User: The target is a PH domain-containing protein from Cytophagales.

Target sequence: MNQTYTYIFEFRGGTYVSQVLATGLNESVNEWLKVISAQSSEIYQLGATTIKEIEKHLEQPKNREPVLLNNLQNVWFIDIHTKQGLGLVHIVQTVSA

Starting minibinder: SNFLENLILSDEDLNELFDRLILKPAYAEPGAKAIVREYKQAGASKEEFLEHVASRMSERFTDPDEKARAPDGLKLLDEVWDEE

In silico complex, binder last:
């Protein structure tokens, strides 16, 4: 059963929000990477070099592991290390009313 | 060792991670993991890592309340290094 995950990506002063459908948290990271890769120039205005660095960082399994924020439920975080800056990714499992 | 030349993050970005570790409790664990991963990918040994981060935190966190948190921060970095 698919669940909705909201991704809040902050990079170099921009904030970019998207939602993906996935069967679980770890799959949602893969789905988000497809979104960022496919829509970067049109929605996020990210350059090709930046996308390659994001993808390179997330190729390593430990770098793709969402970390639950202390004392919170269903809010996870990923840091993305690039030479163009630190990328911040908040992930929230979103439920329908 | 020249591991410092292999760091991806700028001093400003590293300072943000250390601020998360010391000043932002909800982000302490992901902050520690990000710091450890940065130094590991740069090729630092654990001894080089702990010595360098202790010095860096001492320089950045001079307020008494901040200094009081530094030992817990360093302990978390030590533990996370072994887990990662």
């Amino acid at each position: 059963m698919n669940q909705t995950y909201t991704y809040i990506f902050e990079f170099r002063g921009g904030t970019y929000v998207s939602q993906v459908l996935a069967t679980g948290l770890n799959e949602s990271v893969n789905e988000w990477l497809k979104v960022i890769s496919a829509q970067s120039s049109e929605i996020y205005q990210l350059g090709a070099t930046t996308i390659k660095e994001i993808e390179k960082h997330l190729e390593q399994p430990k770098n793709r592991e969402p970390v639950l924020l202390n004392n919170l439920q269903n809010v996870w975080f990923i840091d993305i290390h690039t030479k163009q800056g630190l990328g911040l990714v908040h992930i929230v499992q979103t439920v329908s009313a | 060792s020249n591991f410092l030349e292999n760091l991806i993050l700028s001093d400003e970005d590293l300072n943000e991670l250390f601020d998360r570790l010391i000043l932002k409790p909800a982000y302490a664990e992901p902050g520690a993991k990000a710091i450890v991963r940065e130094y590991k990918q740069a090729g630092a040994s654990k001894e080089e890592f702990l010595e360098h981060v202790a010095s860096r935190m001492s320089e950045r966190f001079t307020d008494p309340d901040e200094k009081a948190r530094a030992p817990d921060g360093l302990k978390l970095l030590d533990e996370v290094w072994d887990e990662e």

Reply: Every structure and every effect on binding described here comes from computation rather than experiment.

User: Would the binder's E29I mutant be a stronger or a weaker candidate for binding the target?

Reply: Stronger, the prediction suggests. Position 29 lies in the binder's second helix, where both glutamate and isoleucine rest against target V67. A branched hydrocarbon probably suits that valine better than a carboxylate, which is costly to shield from water. E29I is kept, and this mutant becomes the reference, the best design so far and the basis for further substitutions.

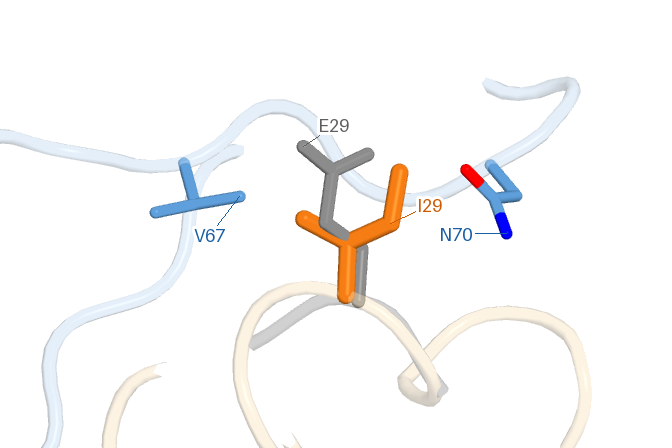
E29I beside target V67 and N70, with the old side chain in gray, the new one in orange and target residues in blue. Here and below, any dashes link polar atoms that lie close in one sampled model; the text goes by what most predictions agree on, which may be fewer bonds.

User: Does A26P+E59R render the binder less effective at binding the target?

Reply: Yes, it is predicted to be less effective. Binder A26, in a loop, makes a backbone-to-backbone hydrogen bond with target N70, and proline keeps it. Position 59, in the third helix, has no lasting target contact with either charge. Proline may strain the loop, but the contacts do not explain the loss, and neither substitution can be singled out. The reference stands.

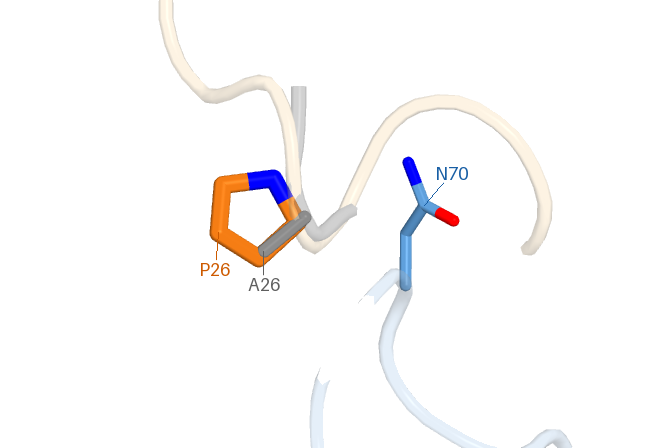
A26P beside target N70.

User: Would L9Y strengthen how the binder grips the target?

Reply: No, the predicted grip is far weaker. Binder L9 sits in a loop and nestles against target H81 and L86, whereas the mutant cannot be placed on the target with confidence. A plausible reading is that a space suited to leucine has no room for a longer, rigid ring with a polar tip. Leucine stays.

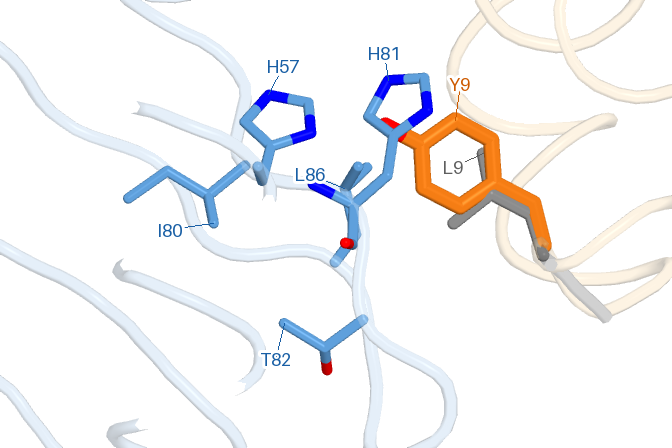
L9Y laid onto the reference's pose, with target H57, I80, H81, T82 and L86.

User: Does V53A disrupt the binder's association with the target?

Reply: No, the modelled association is about the same. Neither valine nor alanine at this third-helix position makes a consistent contact with the target, so trimming the side chain appears to cost the interface little. It brings no clear gain either, and the reference keeps V53.

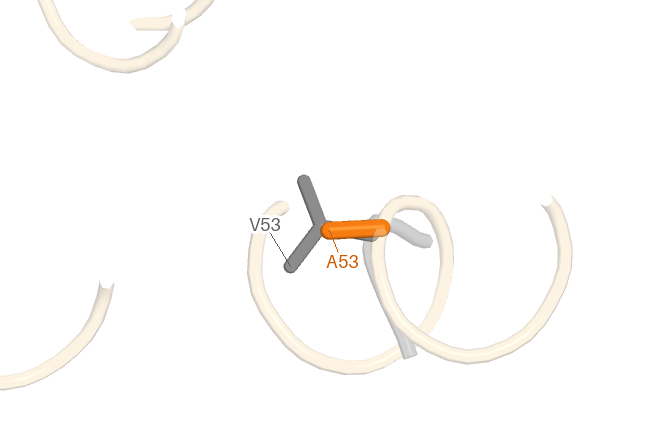
V53A, with no target residue near enough to draw.

User: Would the K24D mutant be a stronger or a weaker candidate?

Reply: Stronger, by the prediction. This loop position has no stable target contact before or after. Elsewhere, binder R20 loses its packing against target F77 and its salt bridge to target D79, so those interactions seem dispensable. Reversing the charge might alter the loop's shape or longer-range electrostatics, but the contacts do not account for the gain. K24D joins the reference.

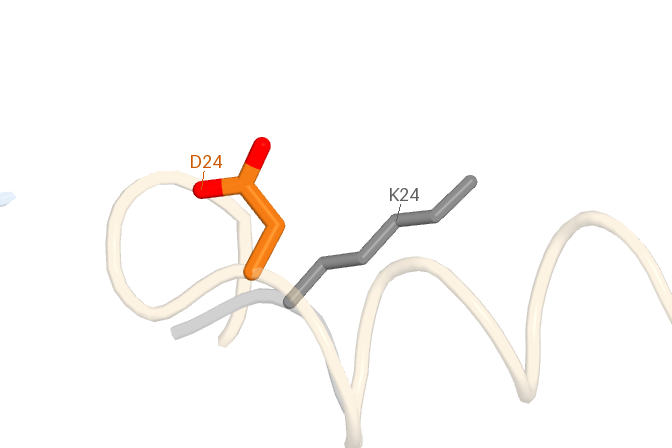
K24D, with no target residue close enough to show.

User: Does E38Y+W81F make the binder less effective?

Reply: No, it is expected to bind more effectively. In the second helix, E38 touches and hydrogen-bonds to target H81; tyrosine gives up the bond but lies against the histidine, offering a broad aromatic surface. Binder position 81, in the fourth helix, stays out of steady contact. Binder E16 also gains contact with target L88, binder I29 meets target N70, and binder R37 forms a salt bridge with target E65. This mutant alone cannot divide the credit, and both substitutions are carried forward.

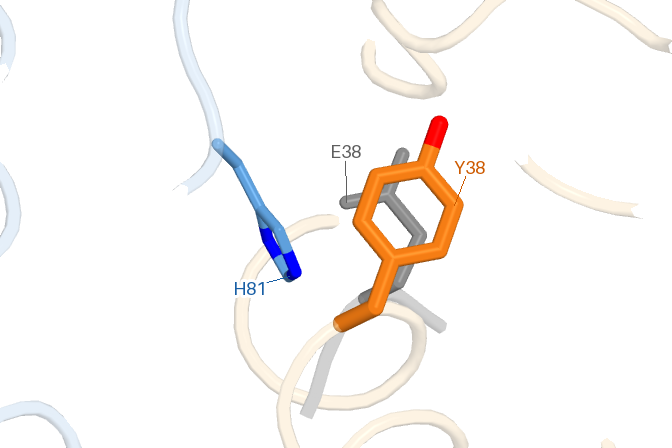
E38Y beside target H81.

User: Would E16I+A34Y tighten the binder's grip?

Reply: No, the computed grip weakens greatly. In the first helix, E16 lies against target L86 and L88, while isoleucine reaches only L86. In the second, A34 rests on target D79; tyrosine spreads across target V67, F77, I78 and D79 and hydrogen-bonds to the backbone of E65 and F77. Binder R20 also recovers its earlier contacts. More contacts need not mean a better fit: the ring may crowd a close approach, though the change at 16 could also be responsible. Neither is kept.

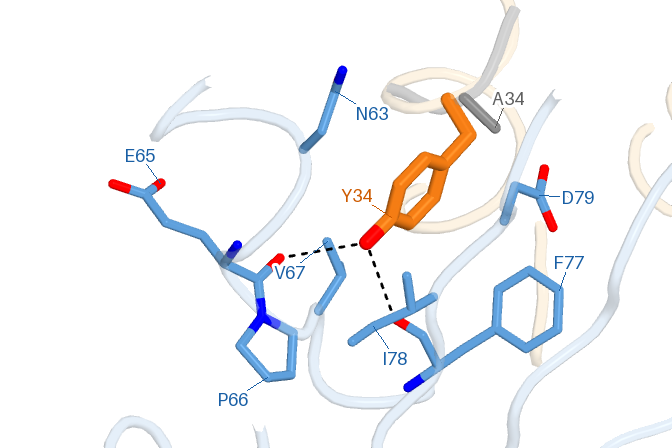
A34Y among target residues including E65, V67, F77, I78 and D79.

User: Does A34L disrupt association with the target?

Reply: Yes, the predicted association is severely disrupted. Where binder A34 sits against target D79, leucine leaves no reliable bound arrangement. Together with the tyrosine-containing mutant, this suggests that the helix passes too close to the target strand for a large side chain. The reference retains alanine.

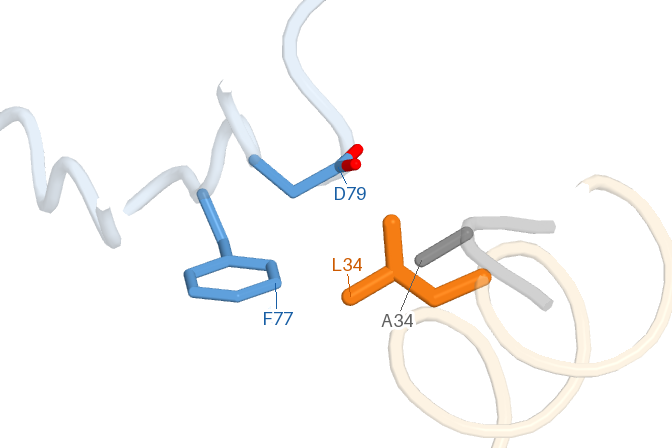
A34L beside target F77 and D79.

User: Would S58K make a stronger or a weaker candidate?

Reply: A stronger one, according to the prediction. Neither serine nor lysine at this third-helix site holds a target contact. At the interface, a backbone hydrogen bond to target N70 shifts from binder P25 to binder I29. Lysine favors helices more than serine does and might steady the fold, but any such effect is indirect and uncertain. S58K enters the reference.

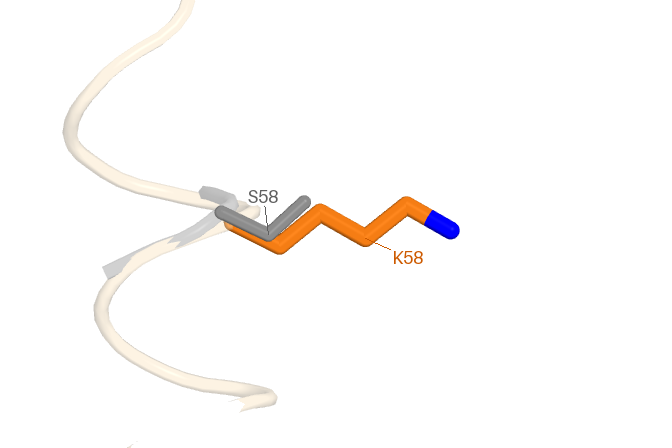
S58K, with no target residue within drawing range.

User: Does D13V leave the binder less effective at binding?

Reply: Yes, far less effective in the model. D13, in the first helix, leans on target L86 and hydrogen-bonds to its backbone. With valine, no trustworthy complex emerges. Its side chain cannot accept a hydrogen bond and is less comfortable in a helix, so it may remove a polar anchor and distort its surroundings. D13 stays.

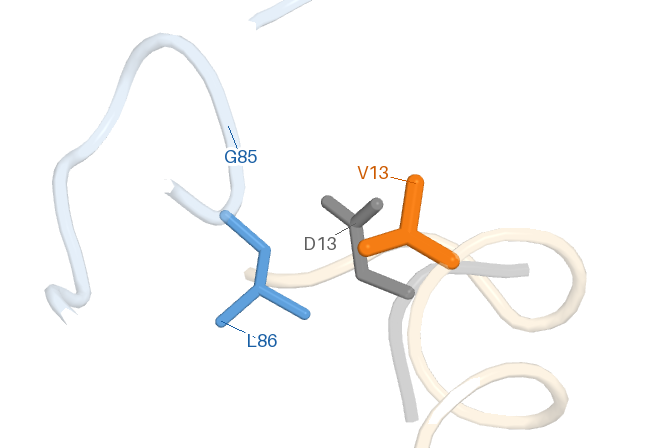
D13V beside target G85 and L86.

User: Would E83L strengthen the hold on the target?

Reply: No, the hold is predicted to weaken. At the end of the fourth helix, both residues only graze target K62. However, neighboring binder E84 loses its salt bridge to that lysine, and binder I29 loses its backbone bond to target N70. An acidic tail may help keep this end of the binder near the positive charge. The reference is unchanged.

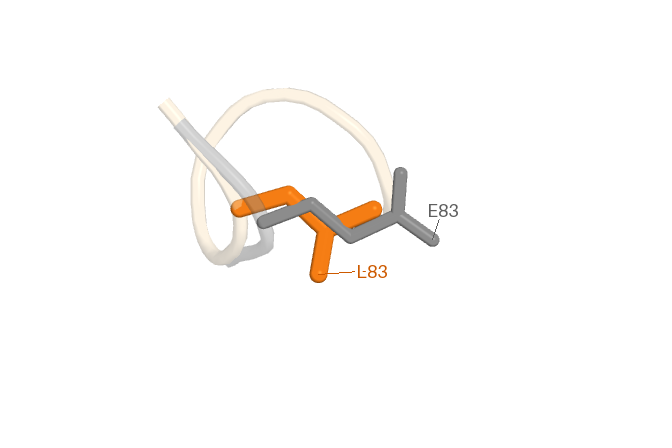
E83L, with no target residue near enough to draw.

User: Does R37D disrupt the binder's association?

Reply: Yes, the computed association suffers badly. From the second helix, R37 lies along target K62, hydrogen-bonds to its backbone and pairs with target E65. Aspartate still touches K62 and forms a salt bridge with it, but loses the backbone bond and the E65 pairing, while binder P30 comes away from target F77. A new charge pair apparently cannot replace arginine's reach and hydrogen-bond donors. R37 is retained.

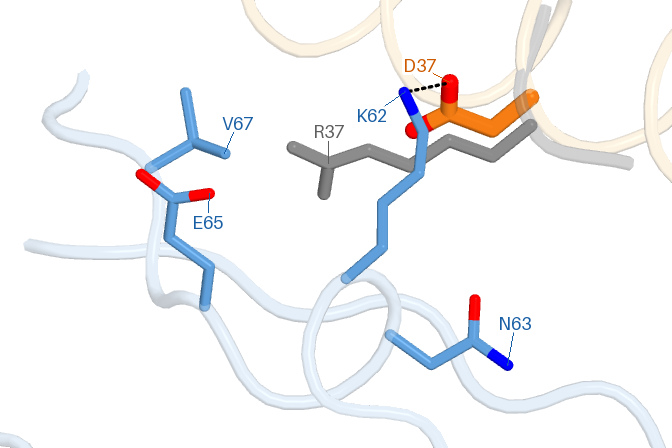
R37D with target K62, N63, E65 and V67.

User: Would the Y27I mutant be a stronger or a weaker candidate?

Reply: Much weaker, the prediction indicates. The binder's loop residue Y27 fits against target L69, F77 and H90 and hydrogen-bonds to H90. The isoleucine mutant has no dependable placement on the target. Hydrophobicity alone seems insufficient here; the flat ring, its hydroxyl or both probably matter. Tyrosine stays.

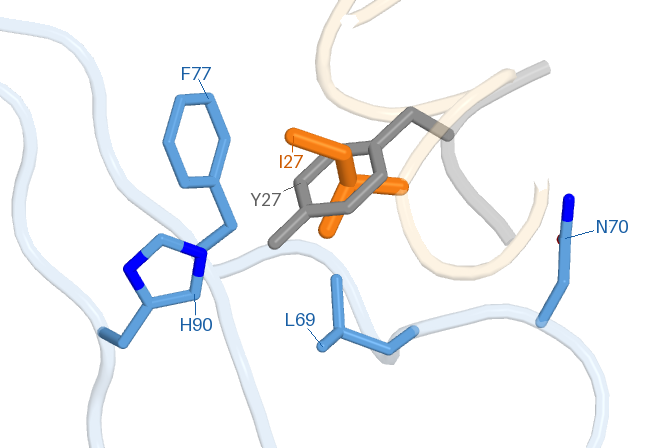
Y27I with target L69, N70, F77 and H90.

User: Does A26L+Y27D render the binder less effective?

Reply: Yes, predicted binding is far poorer. In the reference, A26 bonds to the backbone of target N70 and Y27 covers the patch around target F77; with both replaced, the binding geometry becomes uncertain. Aspartate would bring a charge to a largely nonpolar surface, which fits the apparent need for tyrosine, although leucine's share cannot be separated. Both are dropped.

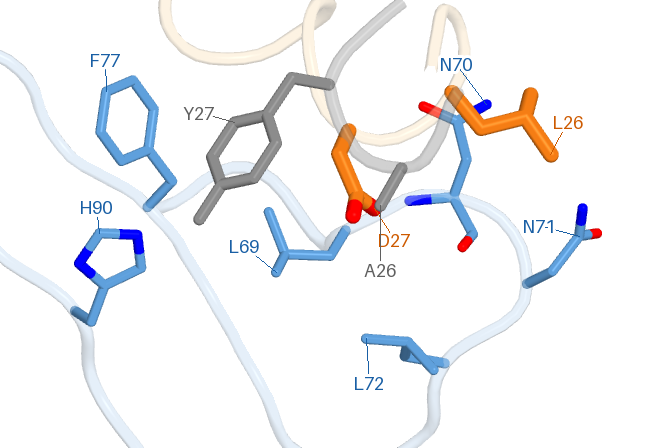
A26L+Y27D laid onto the reference's pose, with target L69, N70, N71, L72, F77 and H90.

User: Would Y38E+F81W strengthen the grip?

Reply: No, restoring these starting residues weakens the modelled grip. Binder position 38 trades ring packing against target H81 for a hydrogen bond, while binder position 81 still makes no regular contact. Binder I8 gains a contact with target K83, but the second helix loosens: I29 loses its backbone bond to target N70, P30 leaves target L69, and K33 leaves target V67. Those losses may outweigh the gains, and the reference keeps Y38 and F81.

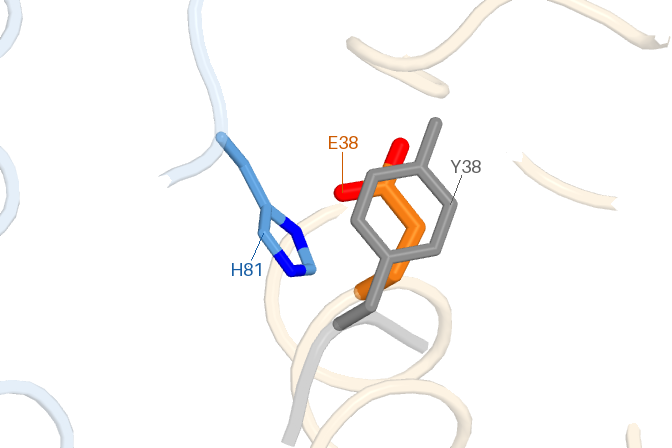
Y38E, from the double mutant, beside target H81.

User: Does P25S disrupt association with the target?

Reply: Yes, association is expected to suffer. Proline and serine at this loop position both merely brush target N70, so the contacts offer no explanation. Proline restricts the backbone and may help hold binder A26 and Y27 in place, whereas serine allows more motion. P25 remains.

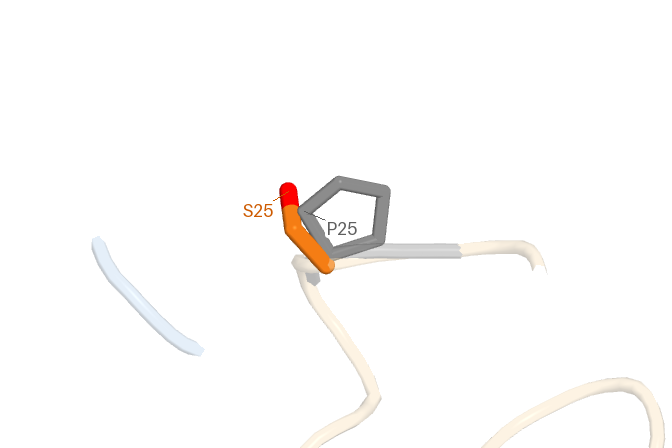
P25S, with no target residue close enough to show.

User: Would D13N+Y38S be a stronger or a weaker candidate?

Reply: Far weaker, as computed. Asparagine preserves both the packing and the backbone hydrogen bond that binder D13 makes with target L86, while serine, unlike binder Y38, scarcely reaches target H81. Binder R37 gains a salt bridge to target D79, but binder E16 leaves target L86 and L88, and binder I29 loses its bond to target N70. Losing the ring, the charge at 13 or both could be responsible. Neither substitution is adopted.

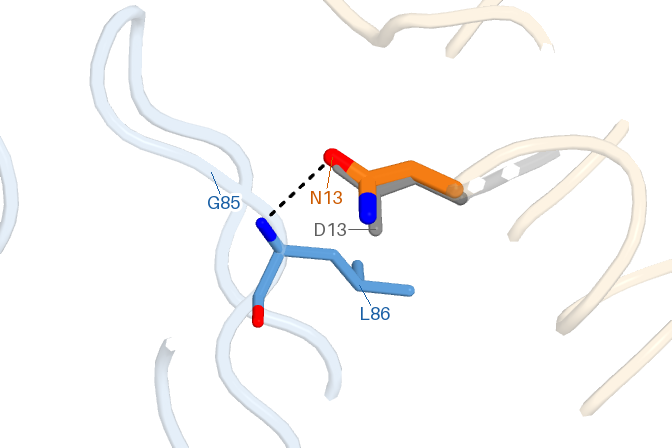
D13N beside target G85 and L86.

User: Does Y38E alone make the binder less effective?

Reply: Yes, it is predicted to bind less effectively. Glutamate again replaces packing against target H81 with a hydrogen bond. Binder E16 loses touch with target L88, and binder I29 loses both its packing and its backbone bond with target N70. Because binder F81 is unchanged, this isolates position 38, where an aromatic surface appears more valuable than the polar bond. The reference stands.

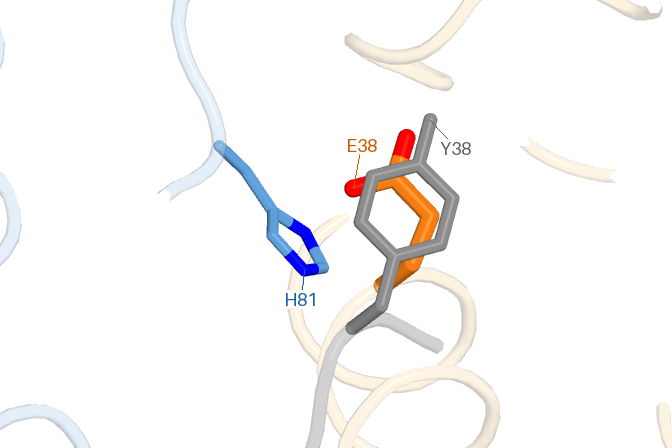
The single substitution Y38E beside target H81.

User: Which design comes out best overall?

Reply: The one carrying K24D+E29I+E38Y+S58K+W81F. It is predicted to bind far better than the starting design, and its interface is modelled with confidence.

Final sequence: SNFLENLILSDEDLNELFDRLILDPAYAIPGAKAIVRYYKQAGASKEEFLEHVASRMKERFTDPDEKARAPDGLKLLDEVFDEE

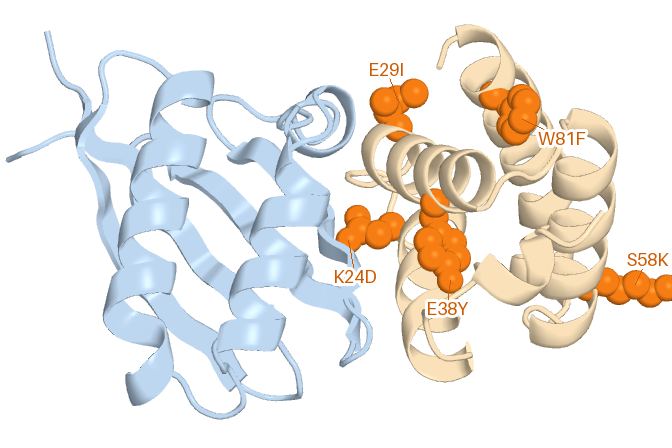
The whole final complex, with the target in pale blue, the binder in pale orange and side chains that differ from the start as orange spheres.

User: What does this target want from a binder?

Reply: The predictions favor well-fitted nonpolar packing held in place by polar anchors. Around target H81 and L86, they prefer leucine to tyrosine at binder position 9, and aspartate, which can bond to the L86 backbone, to valine at 13. Binder I8, E16 and L17 add packing nearby. Target L69, F77 and H90 are best served by tyrosine at 27, with proline preferred at 25 and the backbone of binder A26 and I29 bonding to target N70.

Along the binder's second helix, the predictions favor hydrophobic isoleucine at 29, small alanine at 34 against target D79, long, positive arginine at 37 for target E65 and the K62 backbone, and aromatic tyrosine at 38 against target H81. Binder P30 and K33 also cover target V67, and binder Q41 bonds to target Q60 and N63, though no mutant probes these positions. An acidic tail near target K62 is preferred too. Binder D24 and K58 improve predicted binding without steady contact, so positions outside the interface deserve attention.

What the predictions discourage is extra bulk at binder positions 9 and 34, replacing the tyrosines at 27 and 38, a short acidic residue at 37, and nonpolar replacements for the acids at 13 and 83. A new hydrogen bond or salt bridge is no assurance of better predicted binding when it costs packing or an existing anchor.